# Shaping a minibinder against carbon monoxide dehydrogenase subunit G

Target, carbon monoxide dehydrogenase subunit G from Propionibacteriaceae: MKLDYTHSYDAAPETVAALLRNTAFLDDVATHAGATEHTVEVTADHTKLGMVLAVPGNLTKFIGSSIRINQVFRFEALRADGSIPGTVEVDVPGMPVEVNATAALTPRGARTEGRYTGDLTVRVPLFGKKIESQVEPFITDAFDGLERRATDWLSRKP

Starting binder, 66 residues: NPLSSSVENVFAAINLGVIIAIAESIRSKALKKLAKSDDEEEKEEEEEEVEEGLRKWINEFLKRWQ

The site draws on the target's helices, strands and loops, and the starting binder cannot be placed on it reliably. All structures and binding changes here are computed, not measured. Each design is built on the running best and compared with it. Replaced residues belong to the binder; the residues they touch belong to the target.

## Along the first helix

We begin with aspartate in place of Glu8 and threonine in place of Ile26, neither of which has assignable contacts. Predicted binding is unchanged and the placement stays uncertain, so the starting sequence remains the running best.

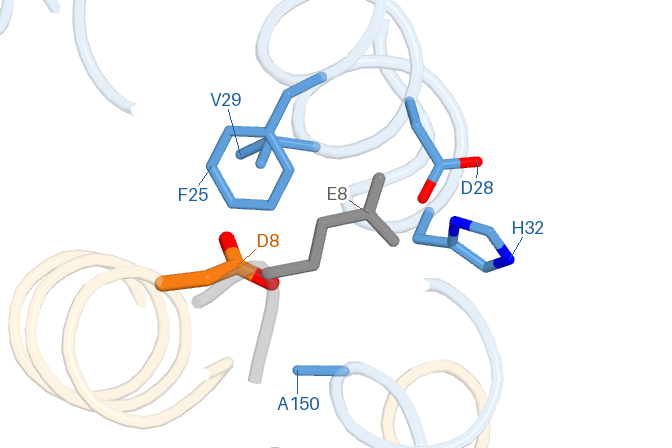
Aspartate replacing Glu8 near the target's Phe25, Asp28 and His32, with the old side chain gray, the new one orange and target residues blue. Dashes in these pictures mark polar contacts in a single prediction; only those that persist from model to model count as bonds in the text.

Next comes valine in place of Ala21, whose partners are likewise unknown. The design ranks about the same and is set aside, still without a dependable position on the target.

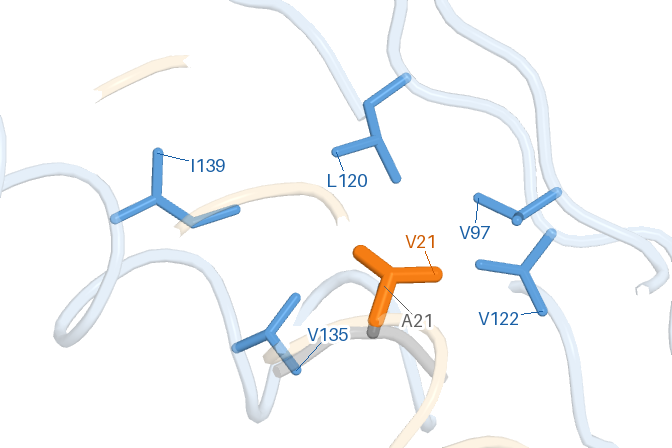
Valine replacing Ala21, with the target's Val97, Leu120 and Val122.

Phenylalanine in place of Ile14 changes another residue with no defined contacts. It is predicted to boost binding and enters the running best. The binder now has a credible position, with the ring against the target's Val88, Val90, Val99 and Tyr116. A larger, flat side chain probably fills this hydrophobic strand surface well enough to anchor the helix.

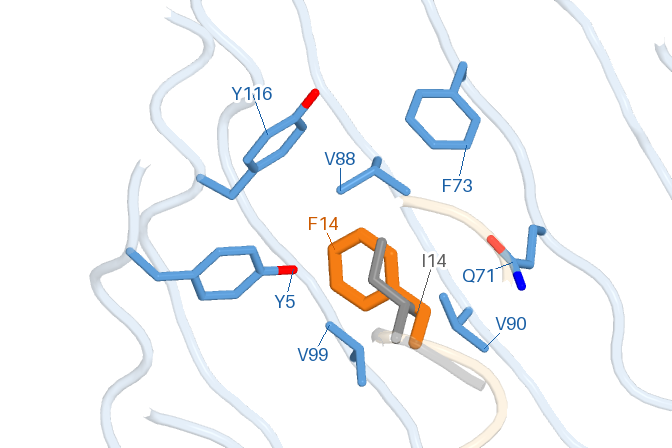
Phenylalanine replacing Ile14, with the target's Val88, Val90, Val99 and Tyr116.

Binder Ser25 grazes Val122, Val124 and Ile131. With valine in its place, computed binding holds steady, and the replacement is dropped. Valine meets Met95 and Pro96, but binder Phe14 leaves Val90 and Phe11 loses a backbone hydrogen bond to Gln71, so gains and losses may cancel.

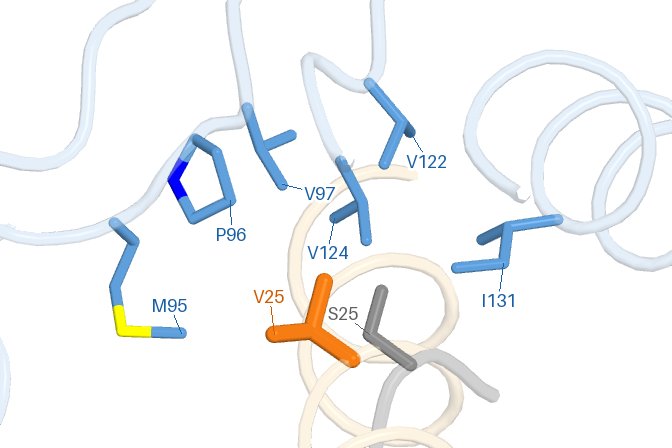
Valine replacing Ser25, with the target's Met95, Pro96, Val122 and Val124.

Consider tyrosine in place of Arg27 and leucine in place of Glu52, on the second helix. The arginine lies against Trp153 and the like-charged Lys157, while the glutamate brushes Asn58. The pair is computed to be unfavorable and is discarded. The placement becomes uncertain again, leaving no contacts to show which replacement is responsible.

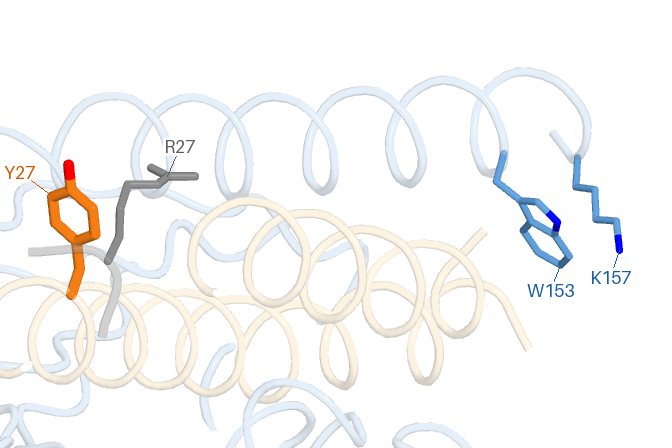
Tyrosine replacing Arg27, with the target's Trp153 and Lys157.

## The chain ends and the first turns of helix

Binder Ser4 rests against Phe25, and Gln66 just reaches Glu147. Phenylalanine in place of Ser4 and lysine in place of Gln66 leave predicted binding level, and neither is kept. The ring adds Leu19 to its neighbors while the lysine finds no lasting partner, so extra hydrophobic contact here seems to offer little.

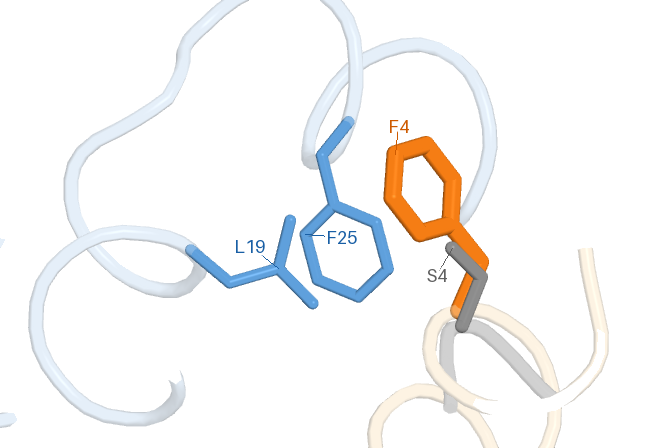
Phenylalanine replacing Ser4, with the target's Leu19 and Phe25.

Now take methionine in place of Asn9 and phenylalanine in place of Val10. The asparagine skims His7 and Phe143; the valine nestles among Tyr9, Phe73, Tyr116 and Phe143. The result is a predicted loss, and the running best stands. The binder can no longer be placed reliably. A ring may crowd valine's aromatic pocket, though methionine could also contribute.

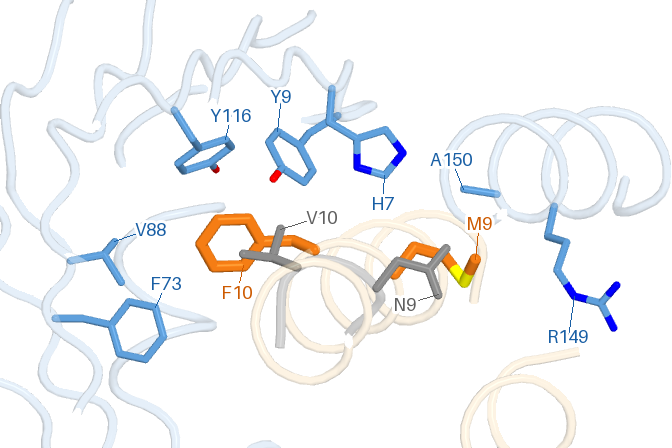
Methionine replacing Asn9 and phenylalanine replacing Val10, with the target's His7, Tyr9, Phe73 and Tyr116.

Another design has glutamate in place of Ser4, which touches Phe25, and phenylalanine in place of Trp65, which lies against His32 and Ala33. It ranks better, and both replacements are carried forward. Glu4 contacts Leu19 and Phe25, Phe65 moves to Ala142, and binder Phe61 gains Leu53. The smaller ring may let the tail settle differently, but the credit cannot be divided.

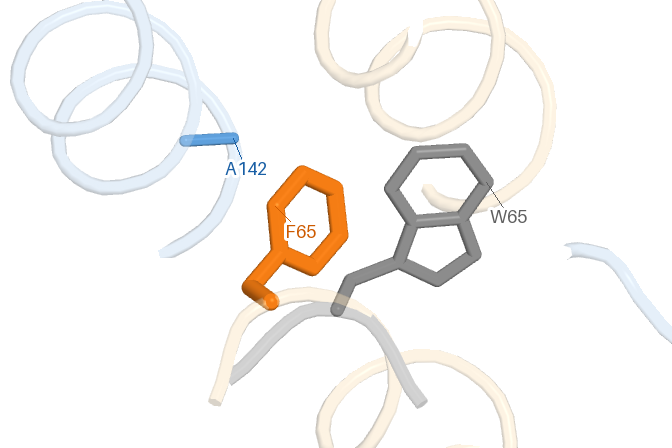
Phenylalanine replacing Trp65 beside the target's Ala142, with the old binder laid onto the new pose.

Binder Val7 sits among Tyr9, Leu19, Leu20 and Phe25. Alanine in its place is predicted to weaken binding and is not retained. It keeps Leu19 and Phe25 but loses Tyr9 and Leu20, suggesting that a methyl group underfills this hydrophobic hollow.

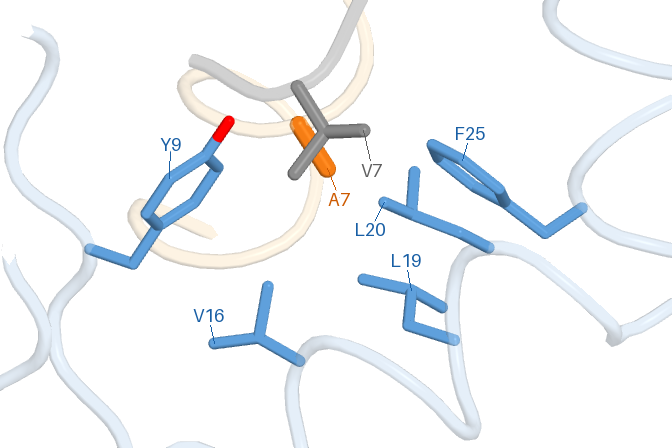
Alanine replacing Val7, with the target's Tyr9, Leu19, Leu20 and Phe25.

Glycine in place of Ala21 removes a methyl group that only grazes Val97, Leu120 and Val122. Predicted binding hardly moves, so alanine stays. Glycine has the same faint contacts. Since valine was also neutral, albeit in an unplaced binder, this position appears to contribute little.

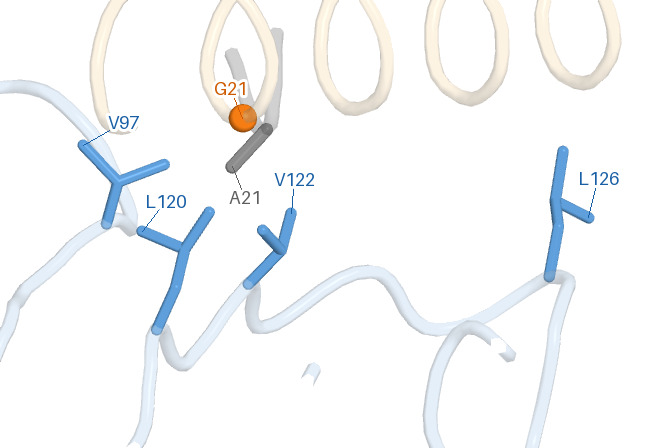
Glycine replacing Ala21, with the target's Val97, Leu120 and Val122.

Binder Glu8 touches Phe25 and Val29 and hydrogen bonds to His32, while Gln66 now brushes Arg149. Lysine in place of Glu8, with glutamate in place of Gln66, gives a predicted gain and becomes the running best. Lys8 forms a salt bridge with Asp28, and Glu66 takes up a hydrogen bond to His32. Reversing the charge beside an acidic residue plausibly helps, although neither replacement is tested alone.

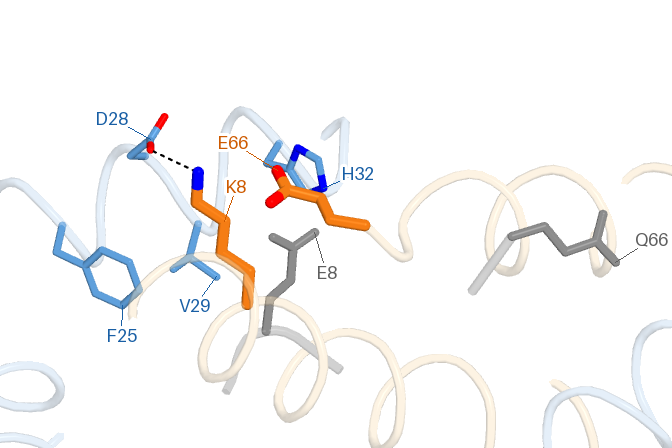
Lysine replacing Glu8 and glutamate replacing Gln66, with the target's Phe25, Asp28 and His32.

## The middle of the first helix

Here we put isoleucine in place of Gly17, which scarcely reaches Leu120, and lysine in place of Glu48, which has no stable partner. Together they are predicted to strengthen binding, and both join the running best. Ile17 contacts Tyr5, Leu120 and Ile139, whereas Lys48 stays unengaged. Filling the gap left by glycine is the likelier explanation, though the charge change may matter too.

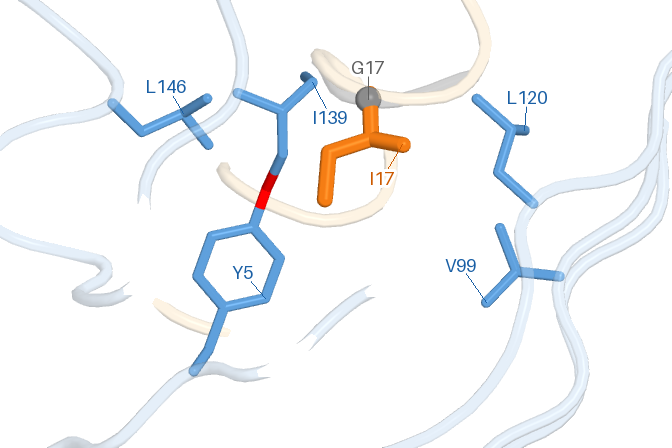
Isoleucine replacing Gly17, with the target's Tyr5, Leu120 and Ile139.

Binder Phe11 is surrounded by Leu20, Leu26, Val29, Leu49, Gln71 and Phe73, and Phe65 now leans on Leu146. Leucine in place of Phe11 and asparagine in place of Phe65 are predicted to diminish binding, so both rings stay. Leucine preserves the backbone hydrogen bond to Gln71 but no longer reaches Leu26 or Leu49, and asparagine merely brushes Ala33. Lost hydrophobic contact at either position could account for the result.

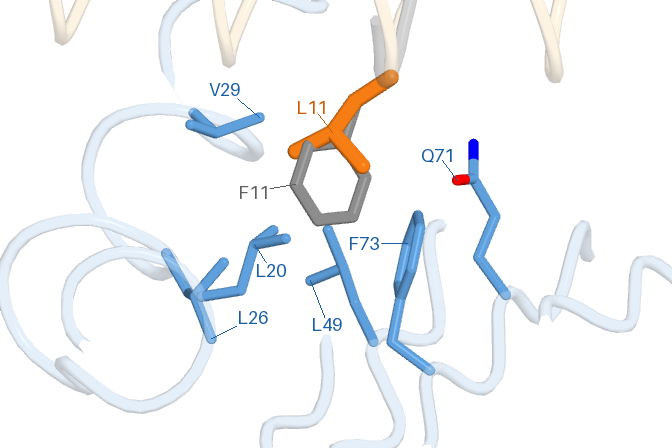
Leucine replacing Phe11, with the target's Leu20, Leu26, Leu49 and Phe73.

## Around the target's Trp153

Binder Glu24 lies along Ile131, Gln134 and Val135 and hydrogen bonds to Trp153, while Leu54 touches Leu59 and Trp153. Isoleucine in place of Glu24 with serine in place of Leu54 ranks far worse and is discarded. Isoleucine adds contact with Phe138 but cannot make the hydrogen bond, and serine touches only Leu154. Both replacements alter how Trp153 is held, so either might be costly.

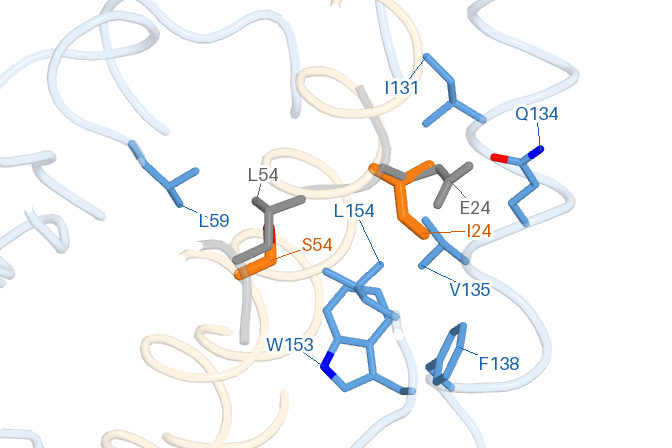
Isoleucine replacing Glu24 and serine replacing Leu54, with the target's Leu59, Val135, Trp153 and Leu154.

The next design has glycine in place of Val10, which contacts His7, Tyr9, Phe73, Tyr116 and Phe143, and isoleucine in place of Leu62, which contacts Glu147 and Ala150. A large predicted loss rules it out. Glycine only skims His7, and isoleucine only skims Leu146. Together with the phenylalanine result, this suggests that position 10 needs a medium-sized side chain, though both tests include a second replacement.

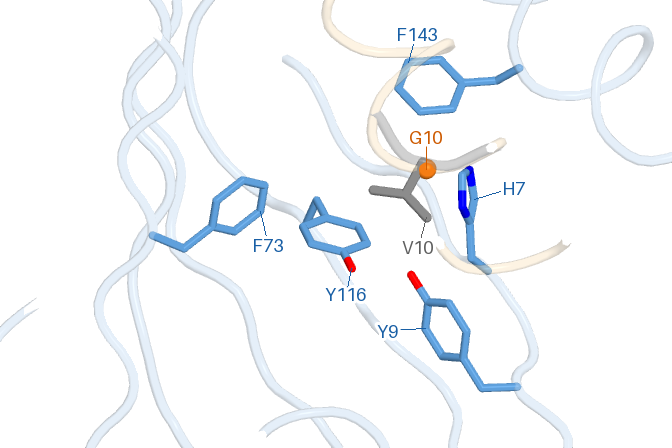
Glycine replacing Val10, with the target's His7, Tyr9, Phe73, Tyr116 and Phe143.

Isoleucine in place of Glu24 is now tried alone, changing the residue that spans Ile131, Gln134, Val135 and Trp153. It is computed to be strongly unfavorable, and glutamate stays. Only Val135 remains in contact, and binder Glu49 and Arg64 lose hydrogen bonds farther away. This replacement therefore suffices for a large predicted loss, probably because the bond to Trp153 helps position the binder.

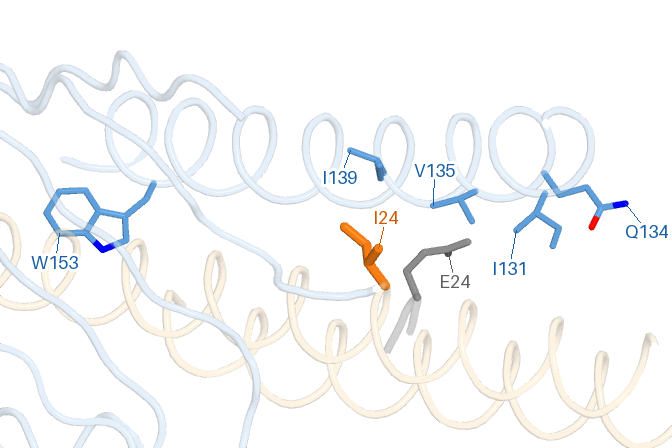
Isoleucine replacing Glu24, with the target's Ile131, Gln134, Val135 and Trp153.

Isoleucine in place of Glu24, the partner of Trp153, is then paired with arginine in place of Asn9, which now has no lasting contact. This design also ranks far worse and is dropped. Arginine hydrogen bonds to the backbone of Leu146, and isoleucine meets Gln134, Val135 and Phe138. Apparently these contacts cannot substitute for the missing bond to Trp153.

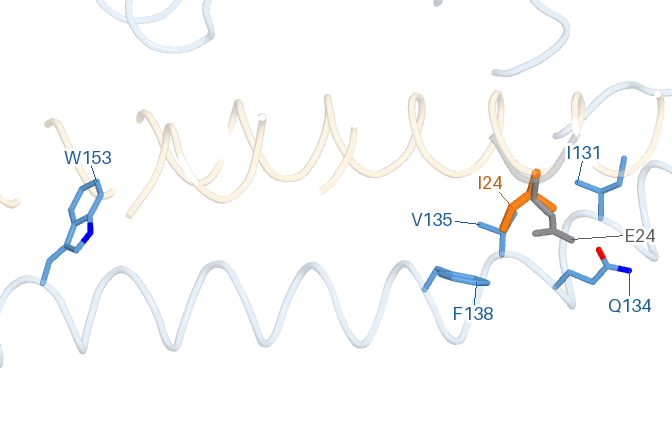
Isoleucine replacing Glu24, with the target's Gln134, Val135, Phe138 and Trp153.

Binder Ser28 lightly touches Ile131 and Gln134. Alanine in its place makes no appreciable difference to predicted binding and is not adopted. It has no persistent contact, as would be expected of a position at the rim.

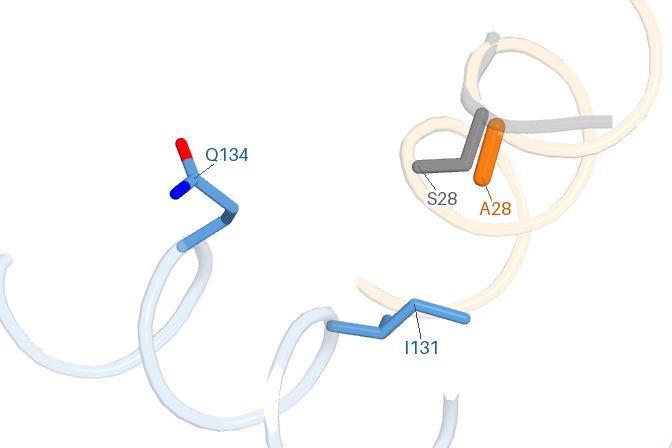
Alanine replacing Ser28, with the target's Ile131 and Gln134.

On the second helix, Leu54 contacts Leu59 and Trp153, and Ile58 contacts Trp153 and Leu154. Phenylalanine in place of Leu54 with valine in place of Ile58 is predicted to weaken binding sharply, leaving the running best unchanged. The ring only grazes Leu59, Trp153 and Leu154, and valine only grazes Ala150. Both serine and phenylalanine loosen the contacts at position 54, hinting that leucine's shape matters, but neither is tested alone.

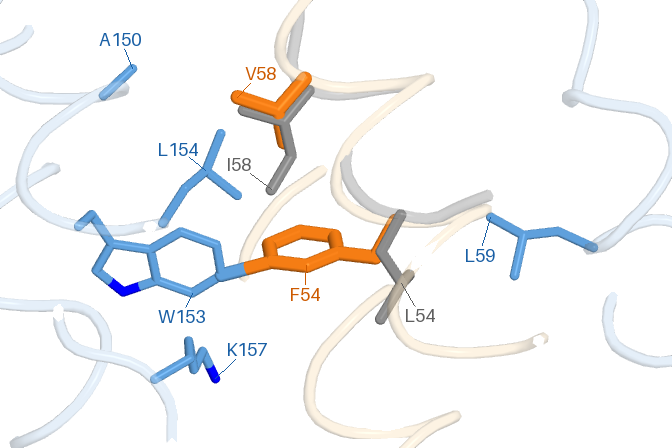
Phenylalanine replacing Leu54 and valine replacing Ile58, with the target's Leu59, Ala150, Trp153 and Leu154.

## What the target wants

The overall best carries Glu4, Lys8, Phe14, Ile17, Lys48, Phe65 and Glu66. It ranks far better than the start, and its interface is modelled with confidence.

Its sequence: NPLESSVKNVFAAFNLIVIIAIAESIRSKALKKLAKSDDEEEKEEEEKEVEEGLRKWINEFLKRFE

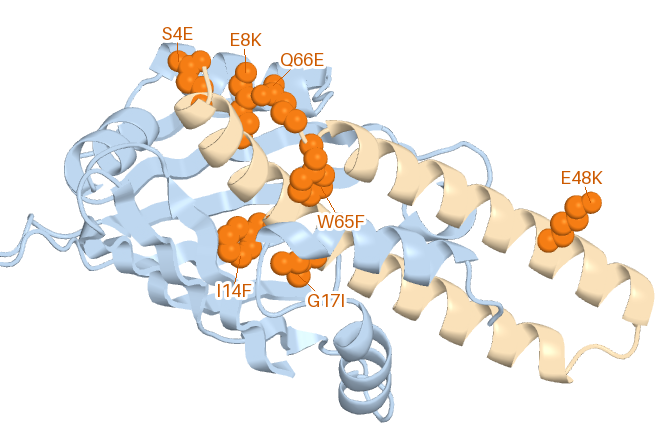
The whole final complex, with the target pale blue, the binder pale orange and side chains that differ from the start as orange spheres.

The predictions favor a well-fitted hydrophobic face on the binder's first helix. The clearest evidence supports phenylalanine at 14, against the target's Val88, Val90, Val99 and Tyr116, and valine at 7, reaching its Tyr9 and Leu20. Paired replacements also point to valine at 10, phenylalanine at 11 and isoleucine at 17.

Polar residues matter where they have partners. The predictions strongly prefer glutamate to isoleucine at binder position 24, where it hydrogen bonds to the target's Trp153. More tentatively, they favor Lys8 opposite the target's Asp28, Glu66 near its His32, and the binder's Leu54 and Ile58 around Trp153.

They argue against shrinking buried side chains, enlarging ones that already fit, and trading the hydrogen bond at position 24 for hydrophobic contact. Binder positions 21, 25 and 28 appear tolerant of the small replacements tried, but offer no predicted gain.